Side-chain swaps in a nanobody against an Aerococcus arsenate reductase family protein

The starting design was a 119-residue nanobody, modelled against a helix end and the neighbouring surface of an arsenate reductase family protein from Aerococcus. All structures and binding outcomes here were computed, and none came from an assay.

Target sequence: MLNALDLYGLKKCSTCQKVSKQLEAAGYDINWIDIRQTPPQAELIRAAVDQVWPDVKKLFNSSGQAYRQSGLKDKIPDMSKEDIVTTLAEDGMLIKRPFLSDGDHVSVGSREQALAQWLDQ

Starting nanobody: QVQLQESGGGLVQAGGSLRLSCAASGSTSSIYTMGWYRQAPGKEREFVAAINIRGNTAYRDSVKGRFTISRDNAKNTVYLQMNSLKPEDTAVYYCAAVTRTETRRSKYWGQGTQVTVSS

Structure prediction before any mutation:
């Protein structure tokens, strides 16, 4: 669908709501996906890893309880790309929200630079 | 084809107000979203505000509470009320319109109007 974006996030998340409103106002149809129940597919997560490599901690919800309880802070420097992809695919609560995709392209988080690919088109 | 014409720019003192207007003409029936972007010299164009046909609005964080976007669908016109202007709001402001069909999304731009906020 030419105007659709999949938004992986939580309806209670204020950042996700703000980004959704911005993209809807900009003309996109937002398909909400509950990131707890349905994390992004591995190939989408891999695209995000490639975008930020080697600074992969940008993909993690570091303020979240799942991250703080995981011990990942100390492990991430030694993890391969595929380890990171597998880890994020297995627990969507570790992923920084919102995760956006049109099927081919991805963005992570709410900073203006991350959203520019959607808004400037 | 959609054509967009901005008006209302100018020079204003910090703390002042301006109201920008943008009239759309041409094939306007498929316009879903209208909005405003701005570009200061040496910077990339940035989103300011948008409103869609359902009335949903969004604002750049730095203008929220100071700027208000509104739309007159009968006139195919969008407005940006800019209050409490600051020198950092100085930019060329561009109107944009997004058209949507089941198979096509297109974006159209106006020529821009200068807003200058003096300190």
């Amino acid at each position: 669908m030419l105007n659709a974006l999949d938004l992986y996030g939580l309806k209670k998340c204020s950042t996700c709501q703000k980004v959704s409103k911005q993209l809807e106002a900009a003309g996109y149809d937002i398909n909400w996906i509950d990131i707890r129940q349905t994390p992004p597919q591995a190939e989408l997560i891999r695209a995000a890893v490639d975008q930020v490599w080697p600074d992969v901690k940008k993909l993690f919800n570091s303020s979240g309880q799942a991250y703080r309880q995981s011990g990942l802070k100390d492990k991430i420097p030694d993890m391969s790309k595929e380890d990171i992809v597998t880890t994020l695919a297995e627990d969507g609560m570790l992923i920084k929200r919102p995760f956006l995709s049109d099927g081919d392209h991805v963005s992570v988080g709410s900073r203006e630079q991350a959203l520019a690919q959607w808004l400037d088109q | 084809q959609v054509q967009l014409q901005e008006s209302g720019g100018g020079l204003v003192q910090a703390g002042g107000s301006l109201r920008l207007s943008c009239a759309a003409s041409g094939s306007t029936s498929s316009i879903y979203t209208m909005g405003w972007y701005r570009q200061a010299p040496g910077k990339e164009r940035e989103f300011v505000a948008a409103i869609n046909i359902r009335g949903n609005t969004a604002y750049r964080d730095s203008v929220k509470g100071r700027f208000t976007i509104s739309r007159d669908n009968a006139k195919n016109t969008v407005y940006l009320q800019m209050n409490s202007l600051k020198p950092e709001d100085t930019a060329v402001y561009y109107c944009a319109a997004v058209t949507r069909t089941e198979t096509r999304r297109s974006k159209y731009w106006g020529q821009g109007t200068q807003v200058t906020v003096s300190s």

Residues are numbered sequentially along each chain, not by an antibody scheme. The nanobody's three binding loops, CDR1 to CDR3, gathered around target residues E24 to D29. Binder residues T33, N52, R100 and R105 hydrogen-bonded to the backbone there, and R100 also formed a salt bridge with target D29. Binder Y37 and K107 held the backbone near the target's C-terminus. From the framework, F47 lay against target Q22 and L119, while R60 and D61 paired with target E112 and K18, respectively.

1. Y32G removed a CDR1 ring that rested on target G27. Predicted binding was weaker than for the starting design, and no reliable pose emerged. Glycine may have made the loop too flexible, besides giving up the contact.

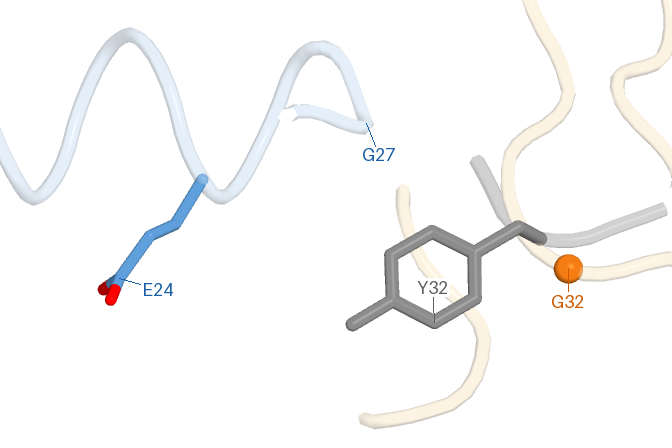
Y32G near target E24 and G27, with the old side chain in gray, the new residue in orange and the target's residues in blue. Dashes in these pictures mark polar contacts in a single prediction; the description keeps to bonds found in a majority of the models.

2. N52L+R100Y changed two loops. N52 had bonded to the backbone of target E24 and touched A25, while R100 had engaged target N3, G27 and D29. This design was expected to be a weaker binder than the start. Its placement was uncertain; lost polar contacts were a plausible cause, though either swap could have been responsible.

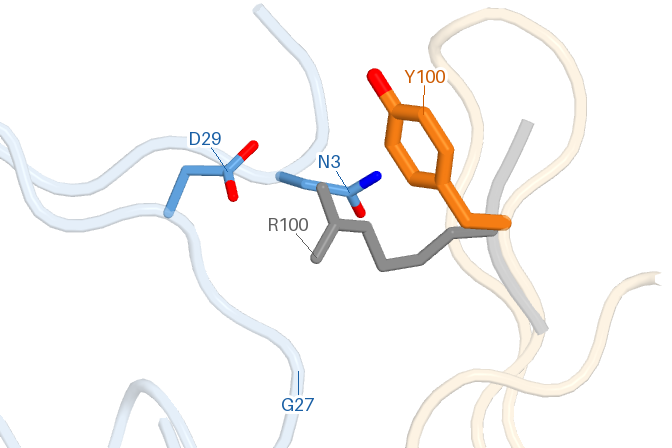
R100Y laid onto the earlier pose, beside target N3, G27 and D29.

3. T57I+R105Q replaced a CDR2 threonine that grazed target K21 and A25, and a CDR3 arginine that lay against target N3 and Y28 and bonded to the A26 backbone. Predicted binding was much stronger, making this the best design so far. Q105 hydrogen-bonded to the backbone of target N3 and G27, while I57 only brushed A25. Elsewhere, binder F47 traded its contact with target Q22 for a backbone hydrogen bond to D120, and binder N56 took over from A50 against target A25. The nanobody may have settled into a better fit, but neither swap could be credited alone.

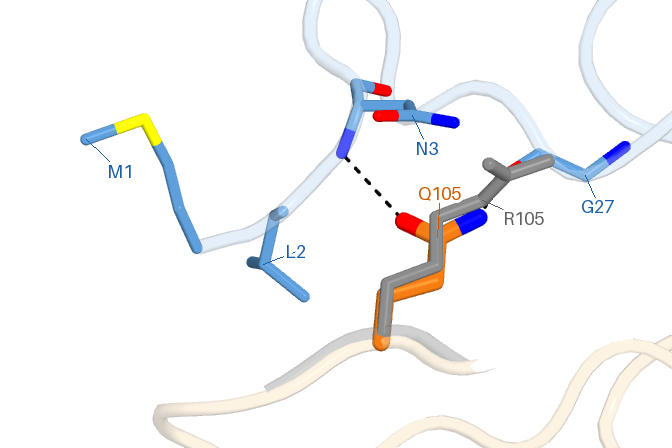
R105Q with target M1, L2, N3 and G27, the old binder laid onto the new pose.

4. K107N shortened a CDR3 lysine that hydrogen-bonded to the backbone of target Q121. The design was predicted to bind far more weakly than the best so far and could not be placed with confidence. Asparagine probably lacked the reach, and perhaps the charge, to hold the end of the target chain.

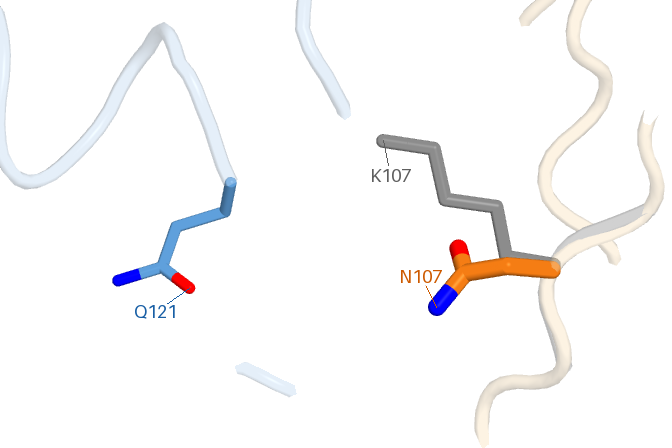
K107N overlaid on the earlier pose, next to target Q121.

5. V98F enlarged a CDR3 valine that only just reached target A26. Predicted binding was reduced. The new ring did press against A26, but binder Q105 lost its hydrogen bond to the target G27 backbone, suggesting that the added bulk nudged the loop out of position.

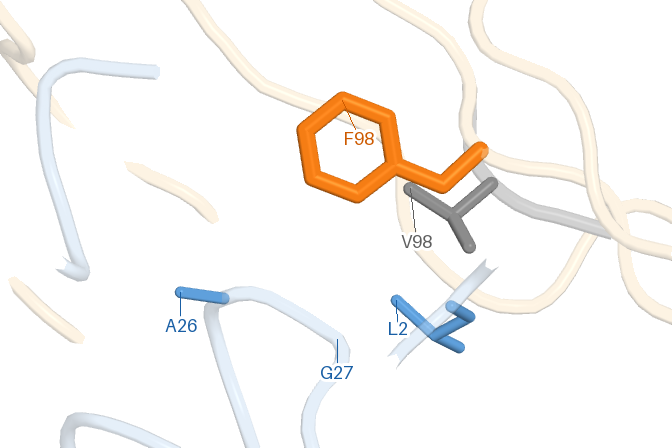
V98F among target L2, A26 and G27.

6. Y32N+K107R altered the ring on target G27 and the lysine bonded to target Q121. The result was expected to be a much weaker binder, with no dependable pose. Keeping a positive charge at binder position 107 was not enough in this pairing, although Y32N may have contributed to the loss.

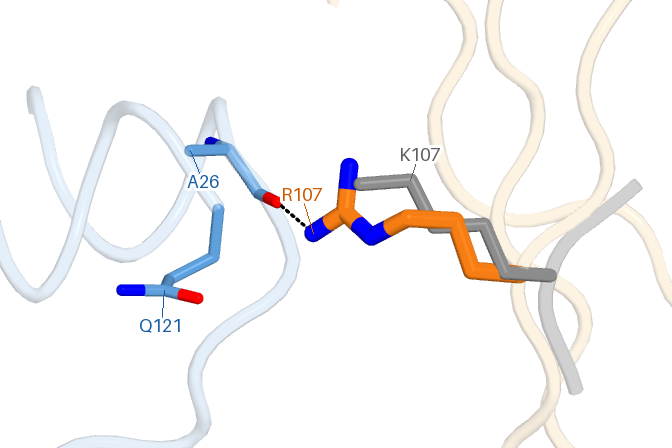
K107R with target A26 and Q121.

7. Q105I put a branched hydrocarbon in place of the glutamine bonded to the backbone of target N3 and G27. Predicted binding fell sharply, and the binding geometry was left unresolved. An isoleucine side chain cannot form hydrogen bonds, which likely made it a poor partner for exposed backbone.

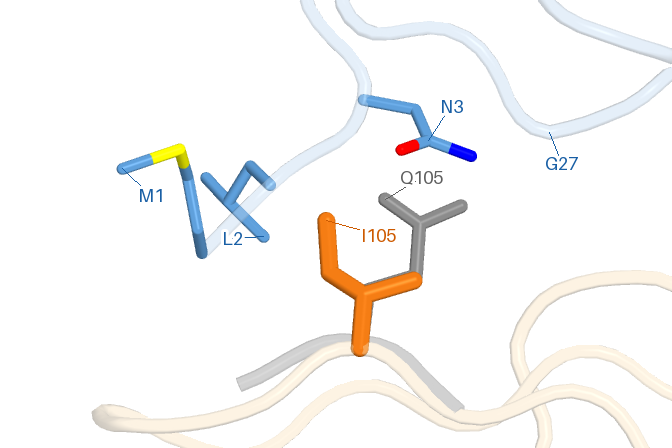
Q105I set onto the earlier pose, near target M1, L2, N3 and G27.

8. A58N+Y59T changed adjacent CDR2 residues: A58 sat against target Q22, and Y59 skimmed it. Predicted binding was far weaker. With no trustworthy pose, the cause was unclear. Asparagine may have crowded the helix, or the tyrosine may have been supporting the nanobody's own structure.

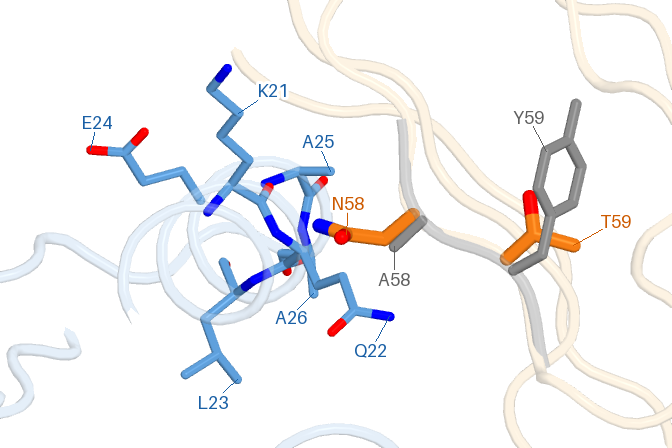
A58N+Y59T laid onto the earlier pose, along target K21 to A26.

9. Y32F+N52H took the hydroxyl off the ring touching target G27 and replaced the amide bonded to the target E24 backbone. This design was predicted to bind much more weakly, and no clear arrangement was found. The bulkier histidine may have been unable to reproduce asparagine's hydrogen bond, but its effect was not isolated.

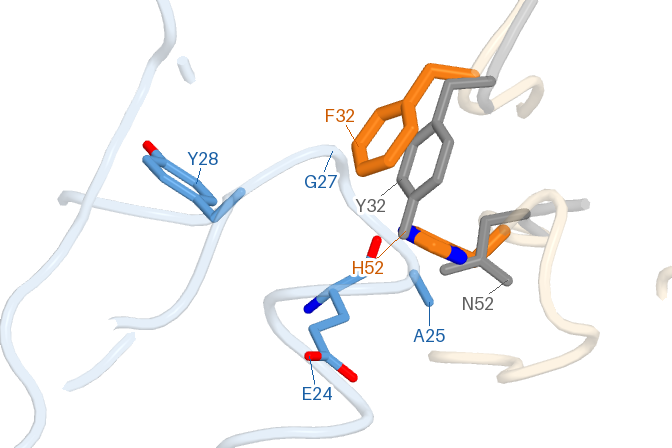
Y32F+N52H overlaid on the earlier pose, with target E24, A25, G27 and Y28.

10. N56D+A58L swapped an asparagine that hydrogen-bonded to target E24 and touched A25, along with the alanine on target Q22. Predicted binding was reduced. L58 reached both Q22 and L119 on the target, and binder R54 gained a salt bridge with E24. However, D56 placed a negative charge beside that same glutamate, and binder Y37 and R60 lost contacts with target D120 and E112. Repulsion and these losses may have outweighed the gains.

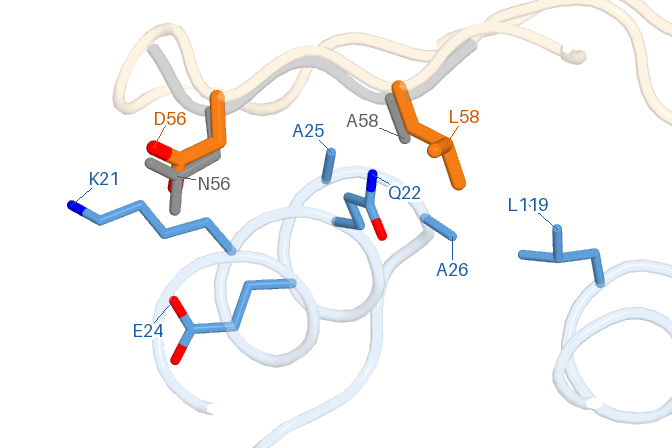
N56D+A58L with target residues including Q22, E24, A25 and L119.

11. I57Y+A58S replaced the isoleucine at the fringe of target A25 and the alanine against target Q22. It was expected to be a far weaker binder. No convincing pose was available to show whether the large ring, the added polarity at position 58 or both were to blame.

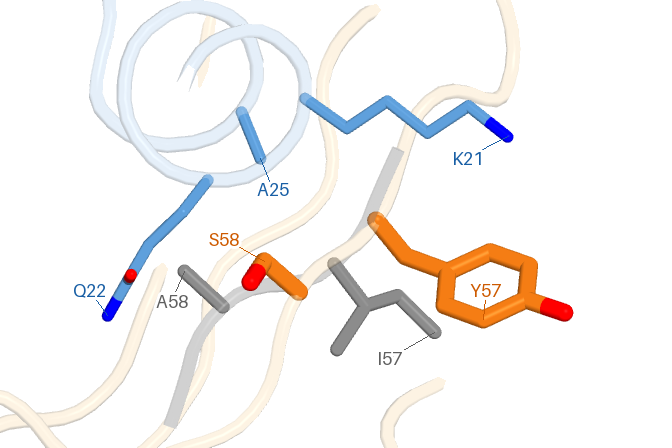
I57Y+A58S near target K21, Q22 and A25.

12. T33S+Q105R trimmed a threonine that bonded to the target A25 backbone and touched A26, and restored arginine where glutamine had held target N3 and G27. Predicted binding improved, and this became the best design so far. S33 kept the bond to A25. R105 lay against target N3 and Y28, bonded to the G27 backbone and formed a salt bridge with D29 that it had lacked at the start, while binder R60 lost its bridge to target E112. Arginine may have fitted better alongside S33 and I57, so removing it had apparently not been essential for improving on the start.

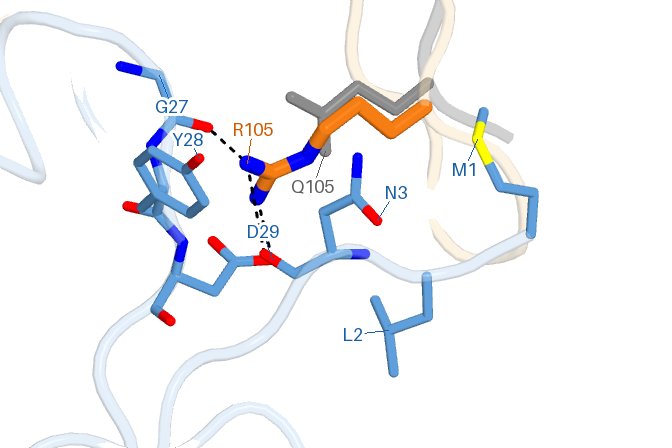
Q105R with target residues including N3, G27, Y28 and D29.

13. G55D added an acidic side chain at a CDR2 position with no consistent target contact. The design was predicted to bind more tightly, and the swap was carried forward. D55 made no lasting contact either, so the interface did not explain the gain. An effect on loop shape was one possibility.

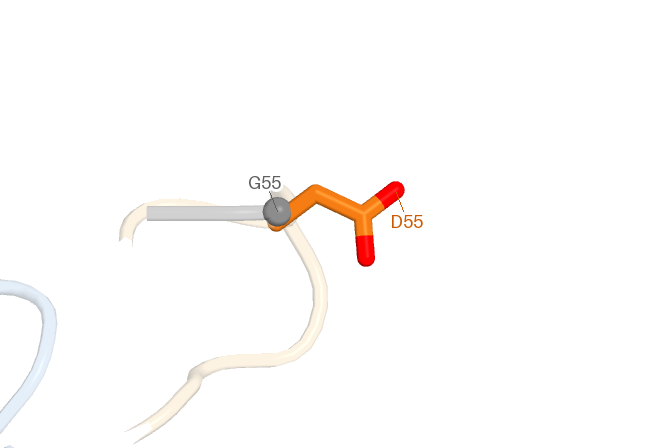
G55D, with no target residue close enough to be drawn.

14. S33Q+N52A changed the side chains bonded to the backbone of target A25 and E24, respectively. Predicted binding was greatly reduced relative to the best design so far, and the pose became uncertain. Alanine could not supply the side-chain hydrogen bond, and glutamine may have been too long for serine's place.

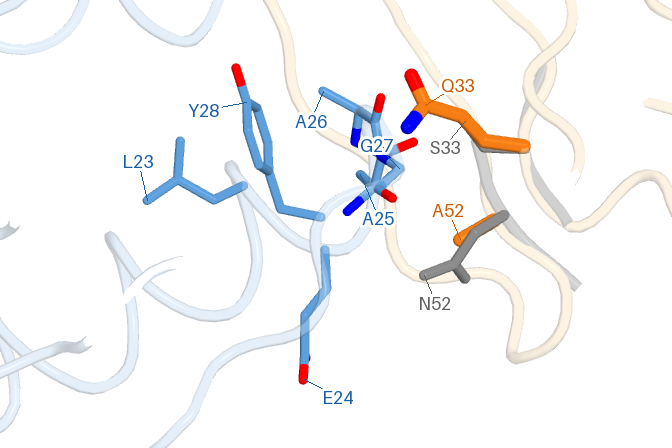
S33Q+N52A set onto the earlier pose, along target L23 to Y28.

15. Y32T+R100F replaced the ring on target G27 and an arginine paired with target D29. Predicted binding was essentially unchanged, and the swaps were not kept. Neither new residue held a steady contact, suggesting that the old contacts were dispensable in this design, perhaps because binder R105 also paired with D29.

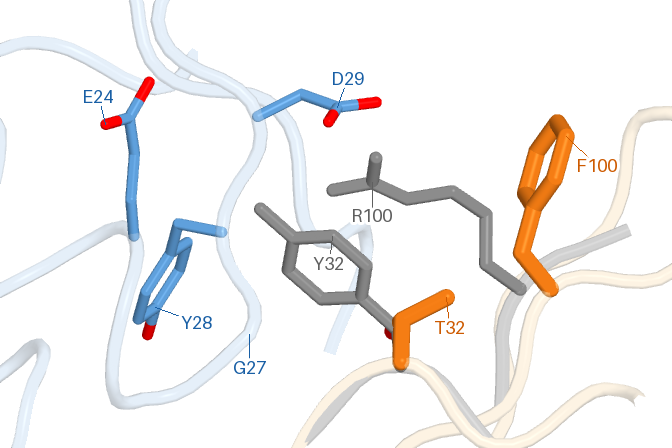
Y32T+R100F with target E24, G27, Y28 and D29.

16. I51T+N52E changed an isoleucine that lightly touched target A25 and the asparagine bonded to the target E24 backbone. Predicted binding was much weaker. T51 remained marginal, while E52 lost the hydrogen bond and brought its negative charge close to E24, a likely contributor. Framework contacts shifted too, with binder R60 regaining target E112 as binder D61 let go of it.

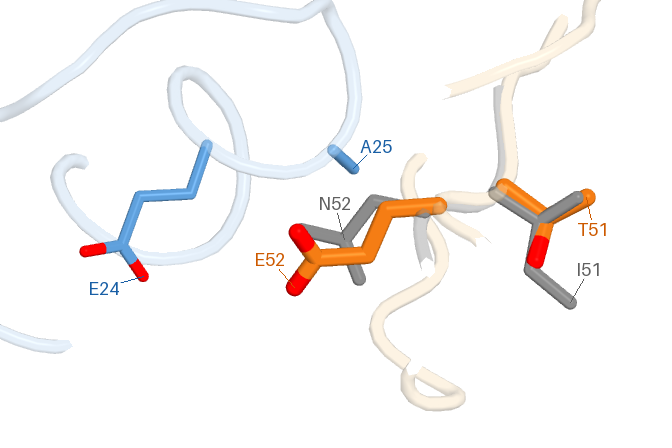
I51T+N52E beside target E24 and A25.

The best design overall was design 13, which differed from the start by T33S+G55D+T57I. It was expected to be a much stronger binder than the starting nanobody, and its interface was modelled with confidence.

Final nanobody: QVQLQESGGGLVQAGGSLRLSCAASGSTSSIYSMGWYRQAPGKEREFVAAINIRDNIAYRDSVKGRFTISRDNAKNTVYLQMNSLKPEDTAVYYCAAVTRTETRRSKYWGQGTQVTVSS

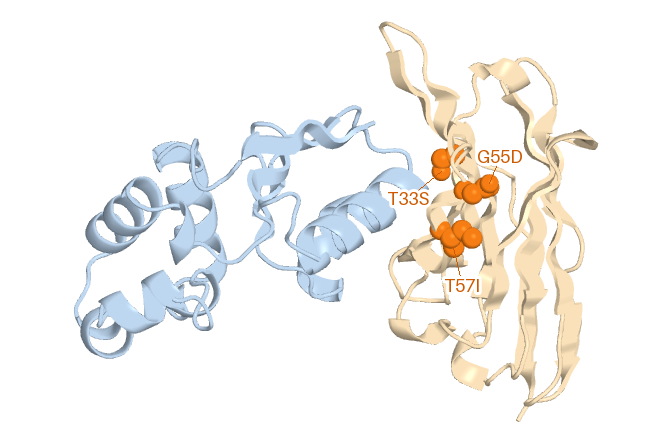
The whole final complex, with the target in pale blue, the binder in pale orange and the side chains that differ from the start as orange spheres.

The predictions favored a binder that met the exposed backbone at target E24 and A25 with compact polar side chains: asparagine at 52, and serine or threonine at 33. Every design that replaced N52 fared worse, though each carried a second swap. Binder position 105 suited a long hydrogen-bond donor, either glutamine or arginine, with arginine also able to pair with target D29. Lysine was preferred at 107, even though it was not among the final design's main contacts.

Around these positions, the favored design had alanine at 58 against target Q22, valine at 98 against G27, and the framework rings F47 and W109 against target L119 and Q121. Binder D55 and I57 belonged to it without a clear contact role, while Y32 and R100 could be replaced together in one setting. The predictions argued against acidic residues at binder positions 52 and 56 near target E24, glycine at 32, a bulky ring at 98, and a purely hydrophobic side chain at 105.